# A nanobody against an MmcQ/YjbR family protein

The surface this nanobody covers combines a stretch of helix, parts of strands and neighboring loops, with greasy side chains lying among charged ones. It belongs to an MmcQ/YjbR family DNA-binding protein from Rikenellaceae.

Target sequence: MDILDLREYVLSLPRAEETTPFDDATIVYKIAGKWFMVVDVEDLSHIVIHHPVERGIALRDEWREIVPAWHFNKRYWSSVRLDGDLPEAVVRELIRESYIFTIRHNVTPKARREELLRGAEIVAN

Starting nanobody: QVQLVESGGGLVQVGGSLRLSCVVSGSVSRIILMGWYRQAPGKRREMVADILSNGVTFYAGSVKGRFTISRDNAKKTSYLQMNNVKPEDTGVYYCRLLSGSDYWGQGTQVTVSS

Modelled complex:
């Protein structure tokens, strides 16, 4: 699956920002200053995404391409391999889930969280 | 302090070619990404092409096979070679730089006429 198509998708998410917070080859995608996806320019065969603890356990049990993220809090972050059998639609949904989870989990105050979720066309049910 | 100066825009006939240049001046840290974006009248700004520090390139589907991005690290310059241009390529083309921060040029107009 093509990292270019995934990058286009990530940048289509409302108010998503593409940043380089370090002087290494790391690109970080942020929402309201909070990290939701990480890419190493020197290894485009995987992405790192954010998730709830129980979701991460389920994902890693279901997909061999999904493993705990190196150098991250492994409870909330997983590496997703792109050169395996994962369907692109699954990867796109994981990116969207990461974006939504990051808004819900990390963005304050509550009013800002709700505004961002509304802009993302997500009902807060 | 950091400035991105685009040049090479102008009027071009359908099927013709243009080469855009973007020169970076000022002190920048490692340049991870150099790119070109465009905005057509009445449309949102869209990615056209990006080139990473390791030479990997990205292209919008609408320009694949027609446009080529390159960079000259010694001159701190990116180039967009636009071949076989179409009316839908008309717009303002902006240079982008990702180097610790996100920098944008002022834009250069490209107009494709039949």
């Amino acid at each position: 699956m093509d990292i270019l198509d995934l990058r286009e998708y990530v940048l289509s998410l409302p108010r998503a920002e593409e940043t380089t917070p370090f002087d290494d080859a790391t690109i970080v995608y942020k929402i309201a200053g909070k990290w939701f996806m990480v890419v190493d320019v020197e290894d485009l065969s995987h992405i790192v995404i954010h998730h709830p603890v129980e979701r991460g356990i389920a994902l890693r049990d279901e997909w061999r391409e999904i493993v705990p993220a190196w150098h991250f809090n492994k409870r909330y972050w997983s590496s997703v391999r792109l050169d395996g059998d994962l369907p692109e639609a699954v990867v796109r949904e994981l990116i969207r889930e990461s974006y939504i989870f990051t808004i819900r989990h990390n963005v304050t105050p509550k009013a800002r969280r709700e505004e961002l979720l509304r802009g993302a066309e997500i009902v807060a049910n | 302090q950091v400035q991105l100066v685009e040049s090479g825009g102008g009027l071009v006939q359908v099927g013709g070619s243009l080469r855009l240049s973007c020169v970076v001046s000022g002190s920048v840290s490692r340049i991870i990404l150099m790119g070109w974006y465009r905005q057509a009248p009445g449309k949102r700004r869209e990615m056209v092409a990006d080139i990473l520090s390791n030479g990997v390139t990205f292209y919008a589907g609408s320009v694949k096979g027609r446009f080529t991005i390159s960079r000259d690290n010694a001159k701190k310059t990116s180039y967009l070679q636009m071949n076989n241009v179409k009316p839908e390529d008309t717009g303002v083309y902006y240079c982008r730089l990702l180097s610790g921060s996100d920098y944008w040029g002022q834009g250069t107009q490209v107009t494709v006429s039949s």

Residues are numbered sequentially along each chain, not by an antibody scheme. Every structure and outcome here is computed, and none has been checked in the lab. Each mutant is built on, and compared with, the best design so far, called the working design.

## The helix, the strands and the binder's three loops

From what the model says, D50S+F58M+L98F likely diminishes binding. Originally, the binder's Asp50 forms a salt bridge with target Arg7, Phe58 rests on target Leu4 and Arg7, and Leu98 lies against target Glu18 and Thr20. The mutant has no reliable pose, so its new contacts are unknown.

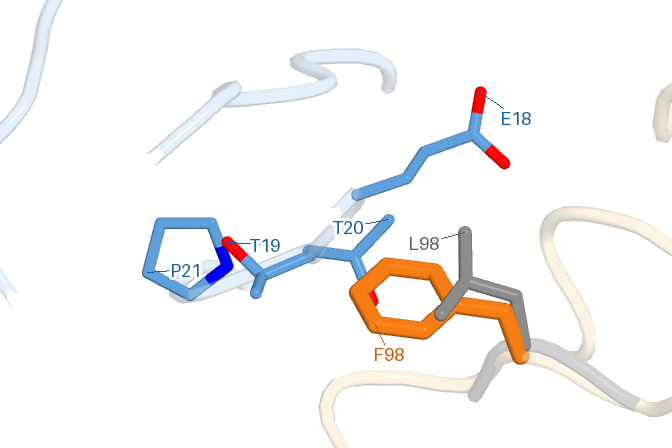
L98F overlaid on the earlier pose near target Glu18 and Thr20, with the old side chain gray, the new one orange and target residues blue. In every panel, a dashed line is a polar contact in that particular model; the description keeps to bonds found in a majority of the models.

S29Y+D50Q+L52Q yields a looser predicted binder, again without a trustworthy pose. Binder Ser29 only grazes target Asp23, while Leu52 covers target Val41. Losing both the charge at 50 and a greasy contact at 52 could be costly.

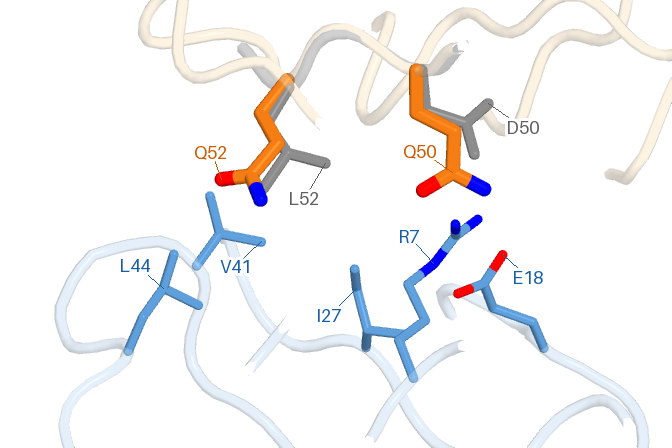
L52Q and D50Q overlaid on the earlier pose near target Arg7 and Val41.

The computed binding of N54Q+V56L is judged worse. In CDR2, Asn54 hydrogen-bonds to the backbone of target Val41, and Val56 touches target Leu44. Both replacements add length, which may crowd this spot, but the model cannot place the mutant with confidence.

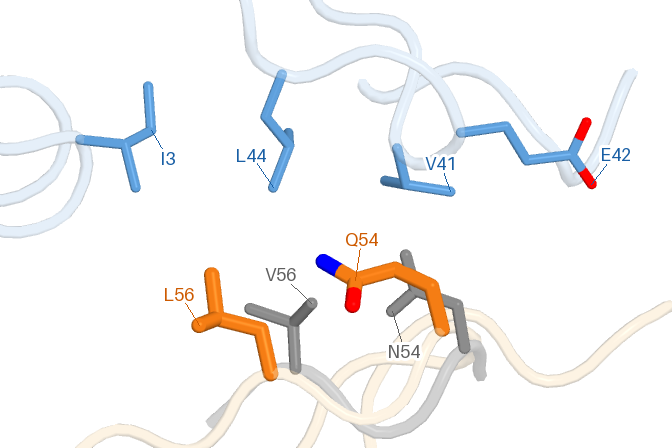
N54Q and V56L with target Val41, Glu42 and Leu44.

For L52F+L98Y, predicted binding strength shrinks. Rings replace the leucines facing target Val41 and the Glu18/Thr20 patch, and no dependable pose shows whether either fits.

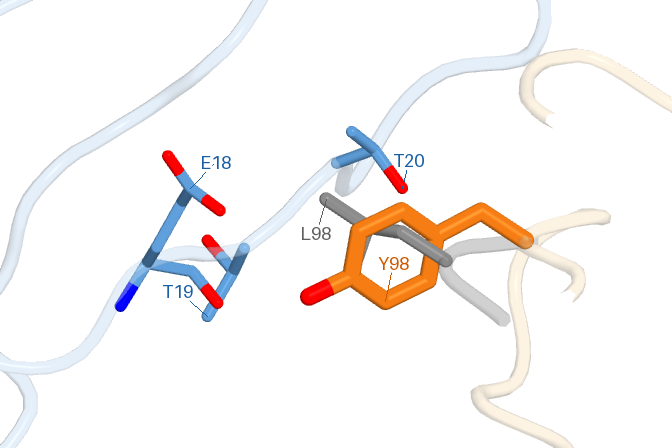
L98Y with target Glu18, Thr19 and Thr20.

The modelled affinity of F58Y+L98H+G100S comes out behind. Besides altering the contacts with the target's helix and Glu18, it adds a side chain to binder Gly100, whose backbone hydrogen-bonds to target Thr20. The pose is too uncertain to assign a cause.

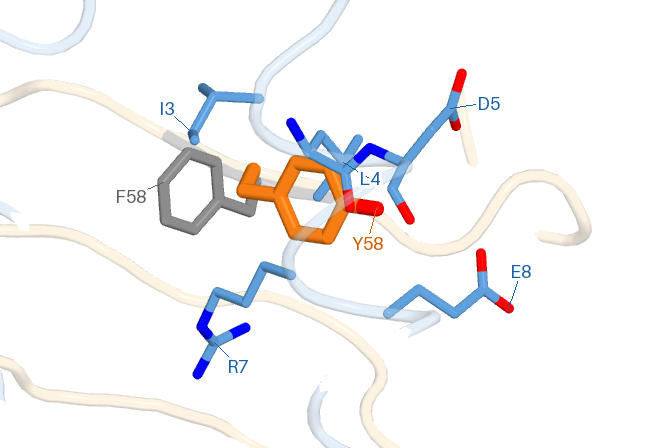
F58Y overlaid on the earlier pose near target Leu4 and Arg7.

The predicted effect of L52T+L98R is roughly neutral. Binder Thr52 keeps the contact with target Val41. Arg98 still touches target Thr20 and takes over a salt bridge to target Glu18 from the binder's Arg96, along with its uncomfortable closeness to target Arg7. That looks like an even trade, and the starting nanobody remains the working design.

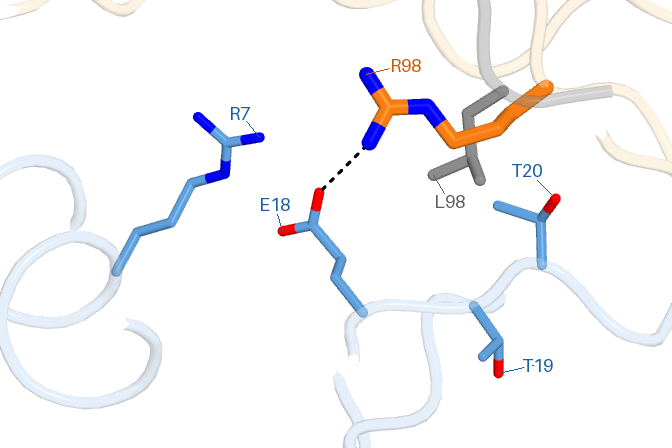
L98R with target Arg7, Glu18 and Thr20.

## CDR1 and CDR2 across the helix and loops

The model says I32V+F58Q likely enhances binding greatly. Binder Val32 touches target Thr20 and Ile27, as isoleucine did. Gln58 stays against target Leu4 and adds hydrogen bonds to its backbone and to Arg7, which a phenyl ring cannot make. Binder Leu52 also reaches target Leu4 and Leu44, and Arg30 settles on target Asp24. The hydrogen bonds are an appealing explanation, though neither replacement is tested alone. Both enter the working design.

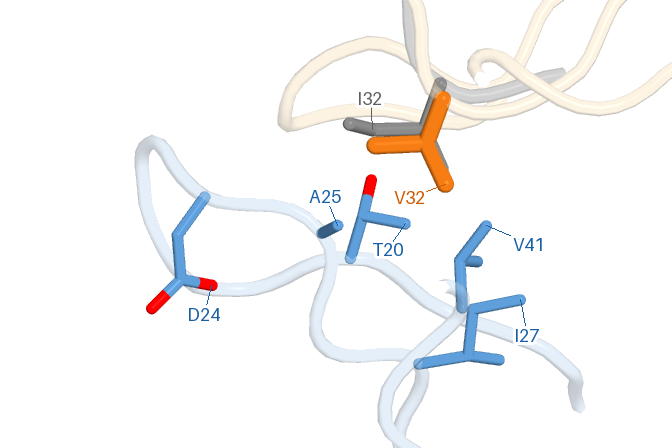
I32V with target Thr20, Ala25 and Ile27.

L33I yields a tighter predicted binder and is carried forward. Like leucine, the binder's Ile33 only brushes target Arg7 and Glu18, now with Ile27 too, while binder Leu52 loses its contact with target Leu4. These contacts do not explain the gain.

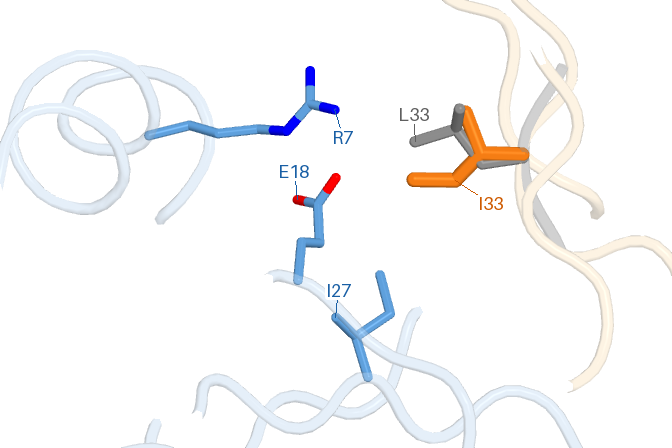
L33I with target Arg7, Glu18 and Ile27.

R30N+S53N is judged far worse in predicted binding. Binder Arg30 lies on target Asp24 and hydrogen-bonds to Asp23 through the backbone; Asn30 instead lies on Asp23 and bonds to the Asp24 backbone. Position 53 hardly meets the target either way, and binder Val56 loses target Leu44. Removing a positive charge beside an acidic loop may be the problem.

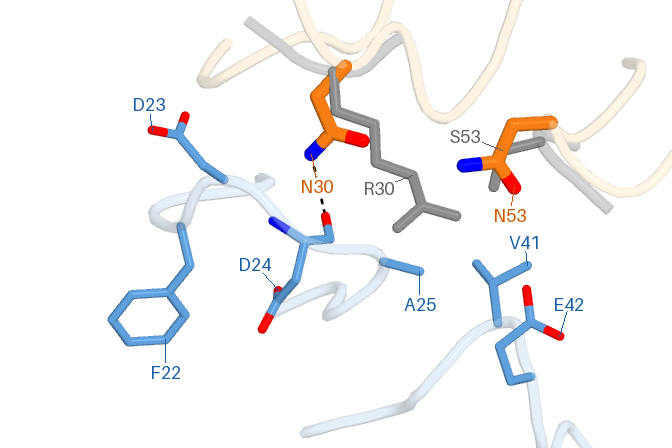
R30N and S53N with target Asp23, Asp24, Ala25 and Val41.

With V56L alone, the expected strength of binding falls. The longer binder side chain leaves target Leu44 for Leu4, which binder Leu52 also touches again. In this setting, the Leu44 contact seems the more useful one.

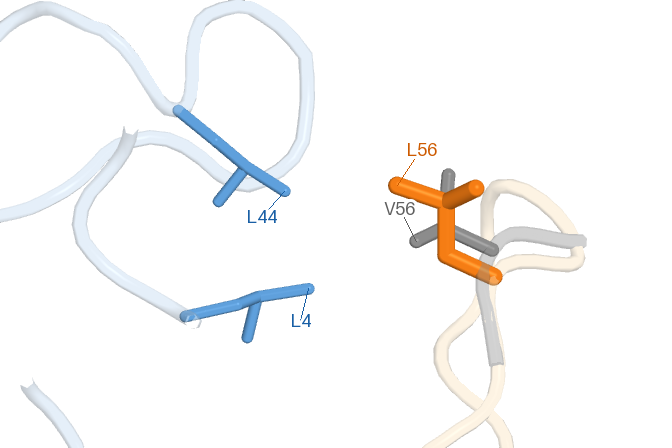
V56L with target Leu4 and Leu44.

The predicted affinity of V28I+S29G+L52Y comes out about even, so it is not kept. Binder Ile28 and Gly29 make no lasting target contact. Tyr52 gives up target Leu44 but spans Leu4, Ile27 and Val41 and hydrogen-bonds to Arg7, while binder Arg30 loses its bond to target Asp23. A ring evidently has room at 52.

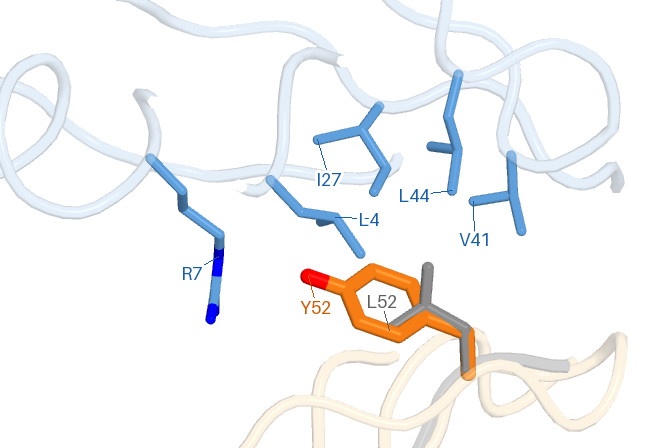
L52Y with target Leu4, Arg7, Ile27 and Val41.

The modelled effect of R30S+V32I is detrimental. Binder Ser30 hydrogen-bonds to target Asp23 but lacks arginine's charge and its contact with Asp24. Ile32 touches target Thr20 and Ile27, as valine does. Either the lost arginine or the extra bulk could be responsible.

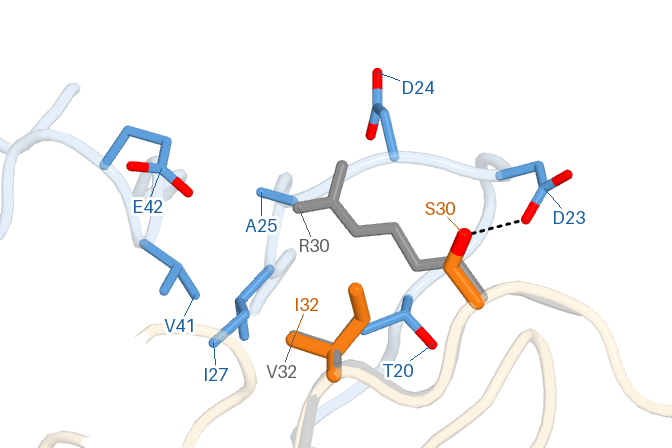
V32I and R30S with target Thr20, Asp23, Asp24 and Ile27.

According to the model, L52F+V56L+S101G likely improves binding, and it becomes the working design. Binder Phe52 leaves target Leu44 and spreads over Leu4, Arg7, Ile27 and Val41. Leu56 again shifts to Leu4, and position 101 still just skims target Thr20. Elsewhere, binder Ser29 and Val32 gain contacts with target Asp23 and Ala25, Gly100 adds a backbone bond to Thr20, and Arg96 parts from both Glu18 and Arg7.

V56L alone was unfavorable, so its partners either outweigh it or change its setting. The ring's broad coverage may contribute, although the earlier mutants with rings at 52 brought no gain.

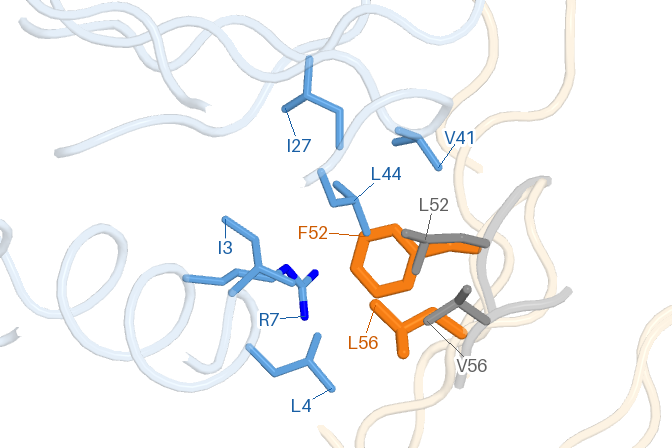
L52F and V56L with target Leu4, Arg7, Ile27 and Val41.

## Around target Arg7, Thr20 and Val41

D50S+L98I yields a much looser binder in the prediction. Binder Ser50 keeps only a hydrogen bond to target Arg7, while Ile98 retains target Glu18 and Thr20 and adds Thr19. The lost salt bridge is a plausible cause, though branching at 98 may matter too.

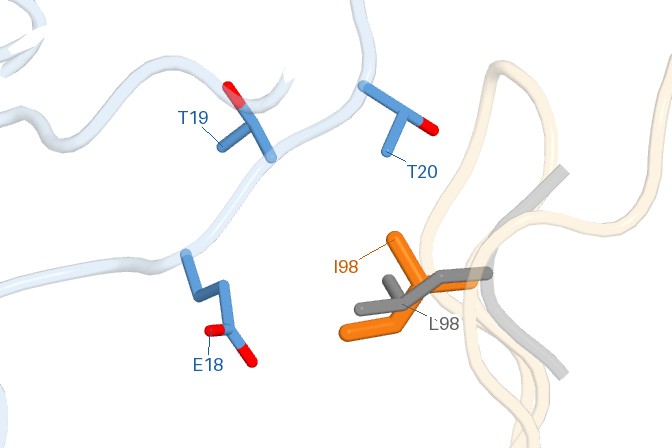
L98I with target Glu18, Thr19 and Thr20.

The computed binding of R30P+L98M+G100T is far worse. Binder Arg30 lies on target Asp24 and pairs with Glu42, whereas Pro30 merely rests on Asp23. Met98 adds target Thr19 to leucine's contacts, but Thr100 loses glycine's backbone hydrogen bonds to target Thr20. The missing polar links probably outweigh the added packing.

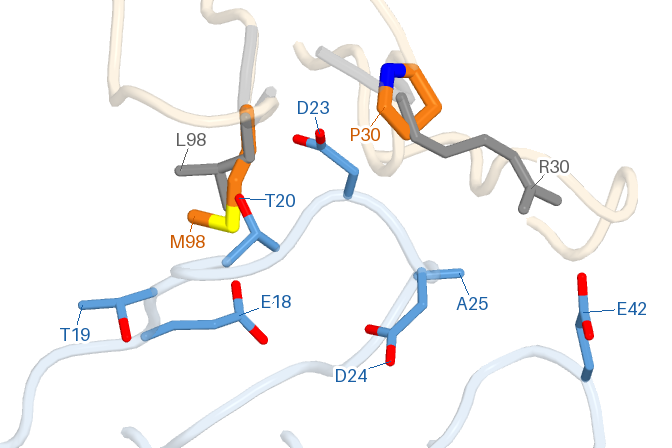
R30P and L98M with target Glu18, Thr20, Asp23, Asp24 and Glu42.

For N54Y, predicted binding strength drops sharply. Binder Asn54 sits on target Val41 and bonds to its backbone; tyrosine instead contacts and hydrogen-bonds to Glu42. CDR1 also loses packing against target Asp23, Asp24 and Ala25. Together with the earlier Gln54 mutant, this suggests the site suits a short polar side chain.

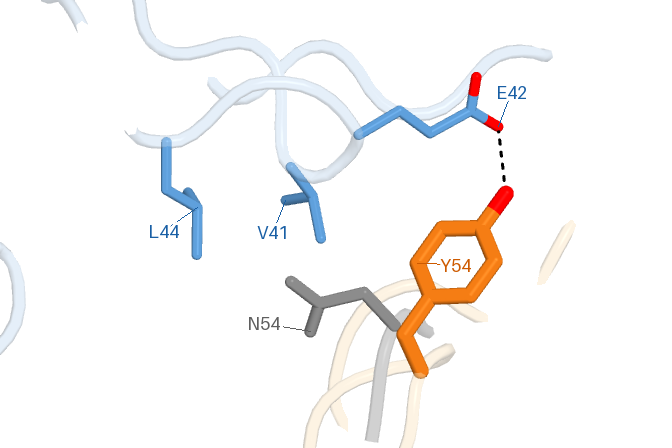
N54Y with target Val41, Glu42 and Leu44.

The expected affinity of I33N+L98H comes out far behind. Polar groups replace binder Ile33, lightly touching target Arg7, Glu18 and Ile27, and Leu98, lying on Glu18 and Thr20. No credible pose emerges to explain the loss.

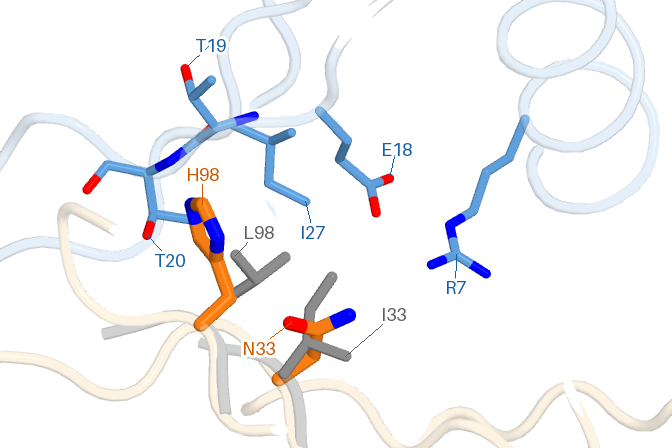
L98H and I33N overlaid on the earlier pose near target Arg7, Glu18, Thr20 and Ile27.

## The whole interface

The best design carries I32V+L33I+L52F+V56L+F58Q+S101G. It is predicted to bind far better than the starting nanobody, with a confidently modelled interface.

Final nanobody: QVQLVESGGGLVQVGGSLRLSCVVSGSVSRIVIMGWYRQAPGKRREMVADIFSNGLTQYAGSVKGRFTISRDNAKKTSYLQMNNVKPEDTGVYYCRLLSGGDYWGQGTQVTVSS

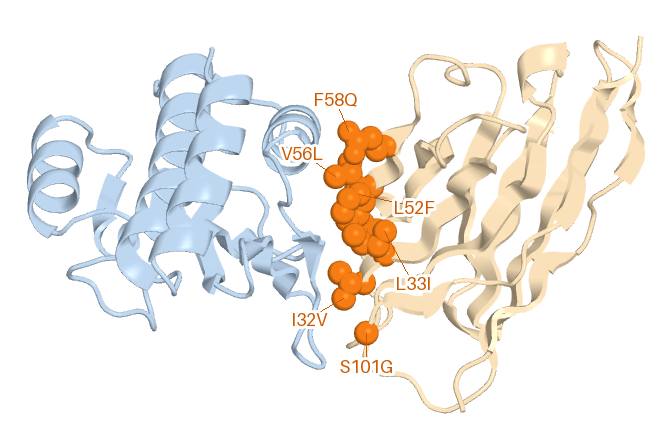
The final complex, with the target pale blue, the binder pale orange and side chains that differ from the start as orange spheres.

Against the target's Leu4, Arg7, Ile27 and Val41, the predictions favor broad hydrophobic cover from binder Phe52, flanked by polar partners: Asp50 for Arg7, Gln58 for Arg7 and the Leu4 backbone, and a short Asn54 for the Val41 backbone. Leu56 is favored only in combination.

Along the target's Glu18 to Ile27 stretch, they favor compact hydrophobic residues at binder positions 32 and 33, leucine at 98, and glycine at 100 for backbone bonding to Thr20. Binder Arg30 supplies a positive charge beside target Asp24 and Glu42.

The clearest thing to avoid is a bulky residue at 54. The predictions also disfavor mutants that remove the charge at 30 or 50, put a ring at 98 or add a side chain at 100, though those replacements always came with others.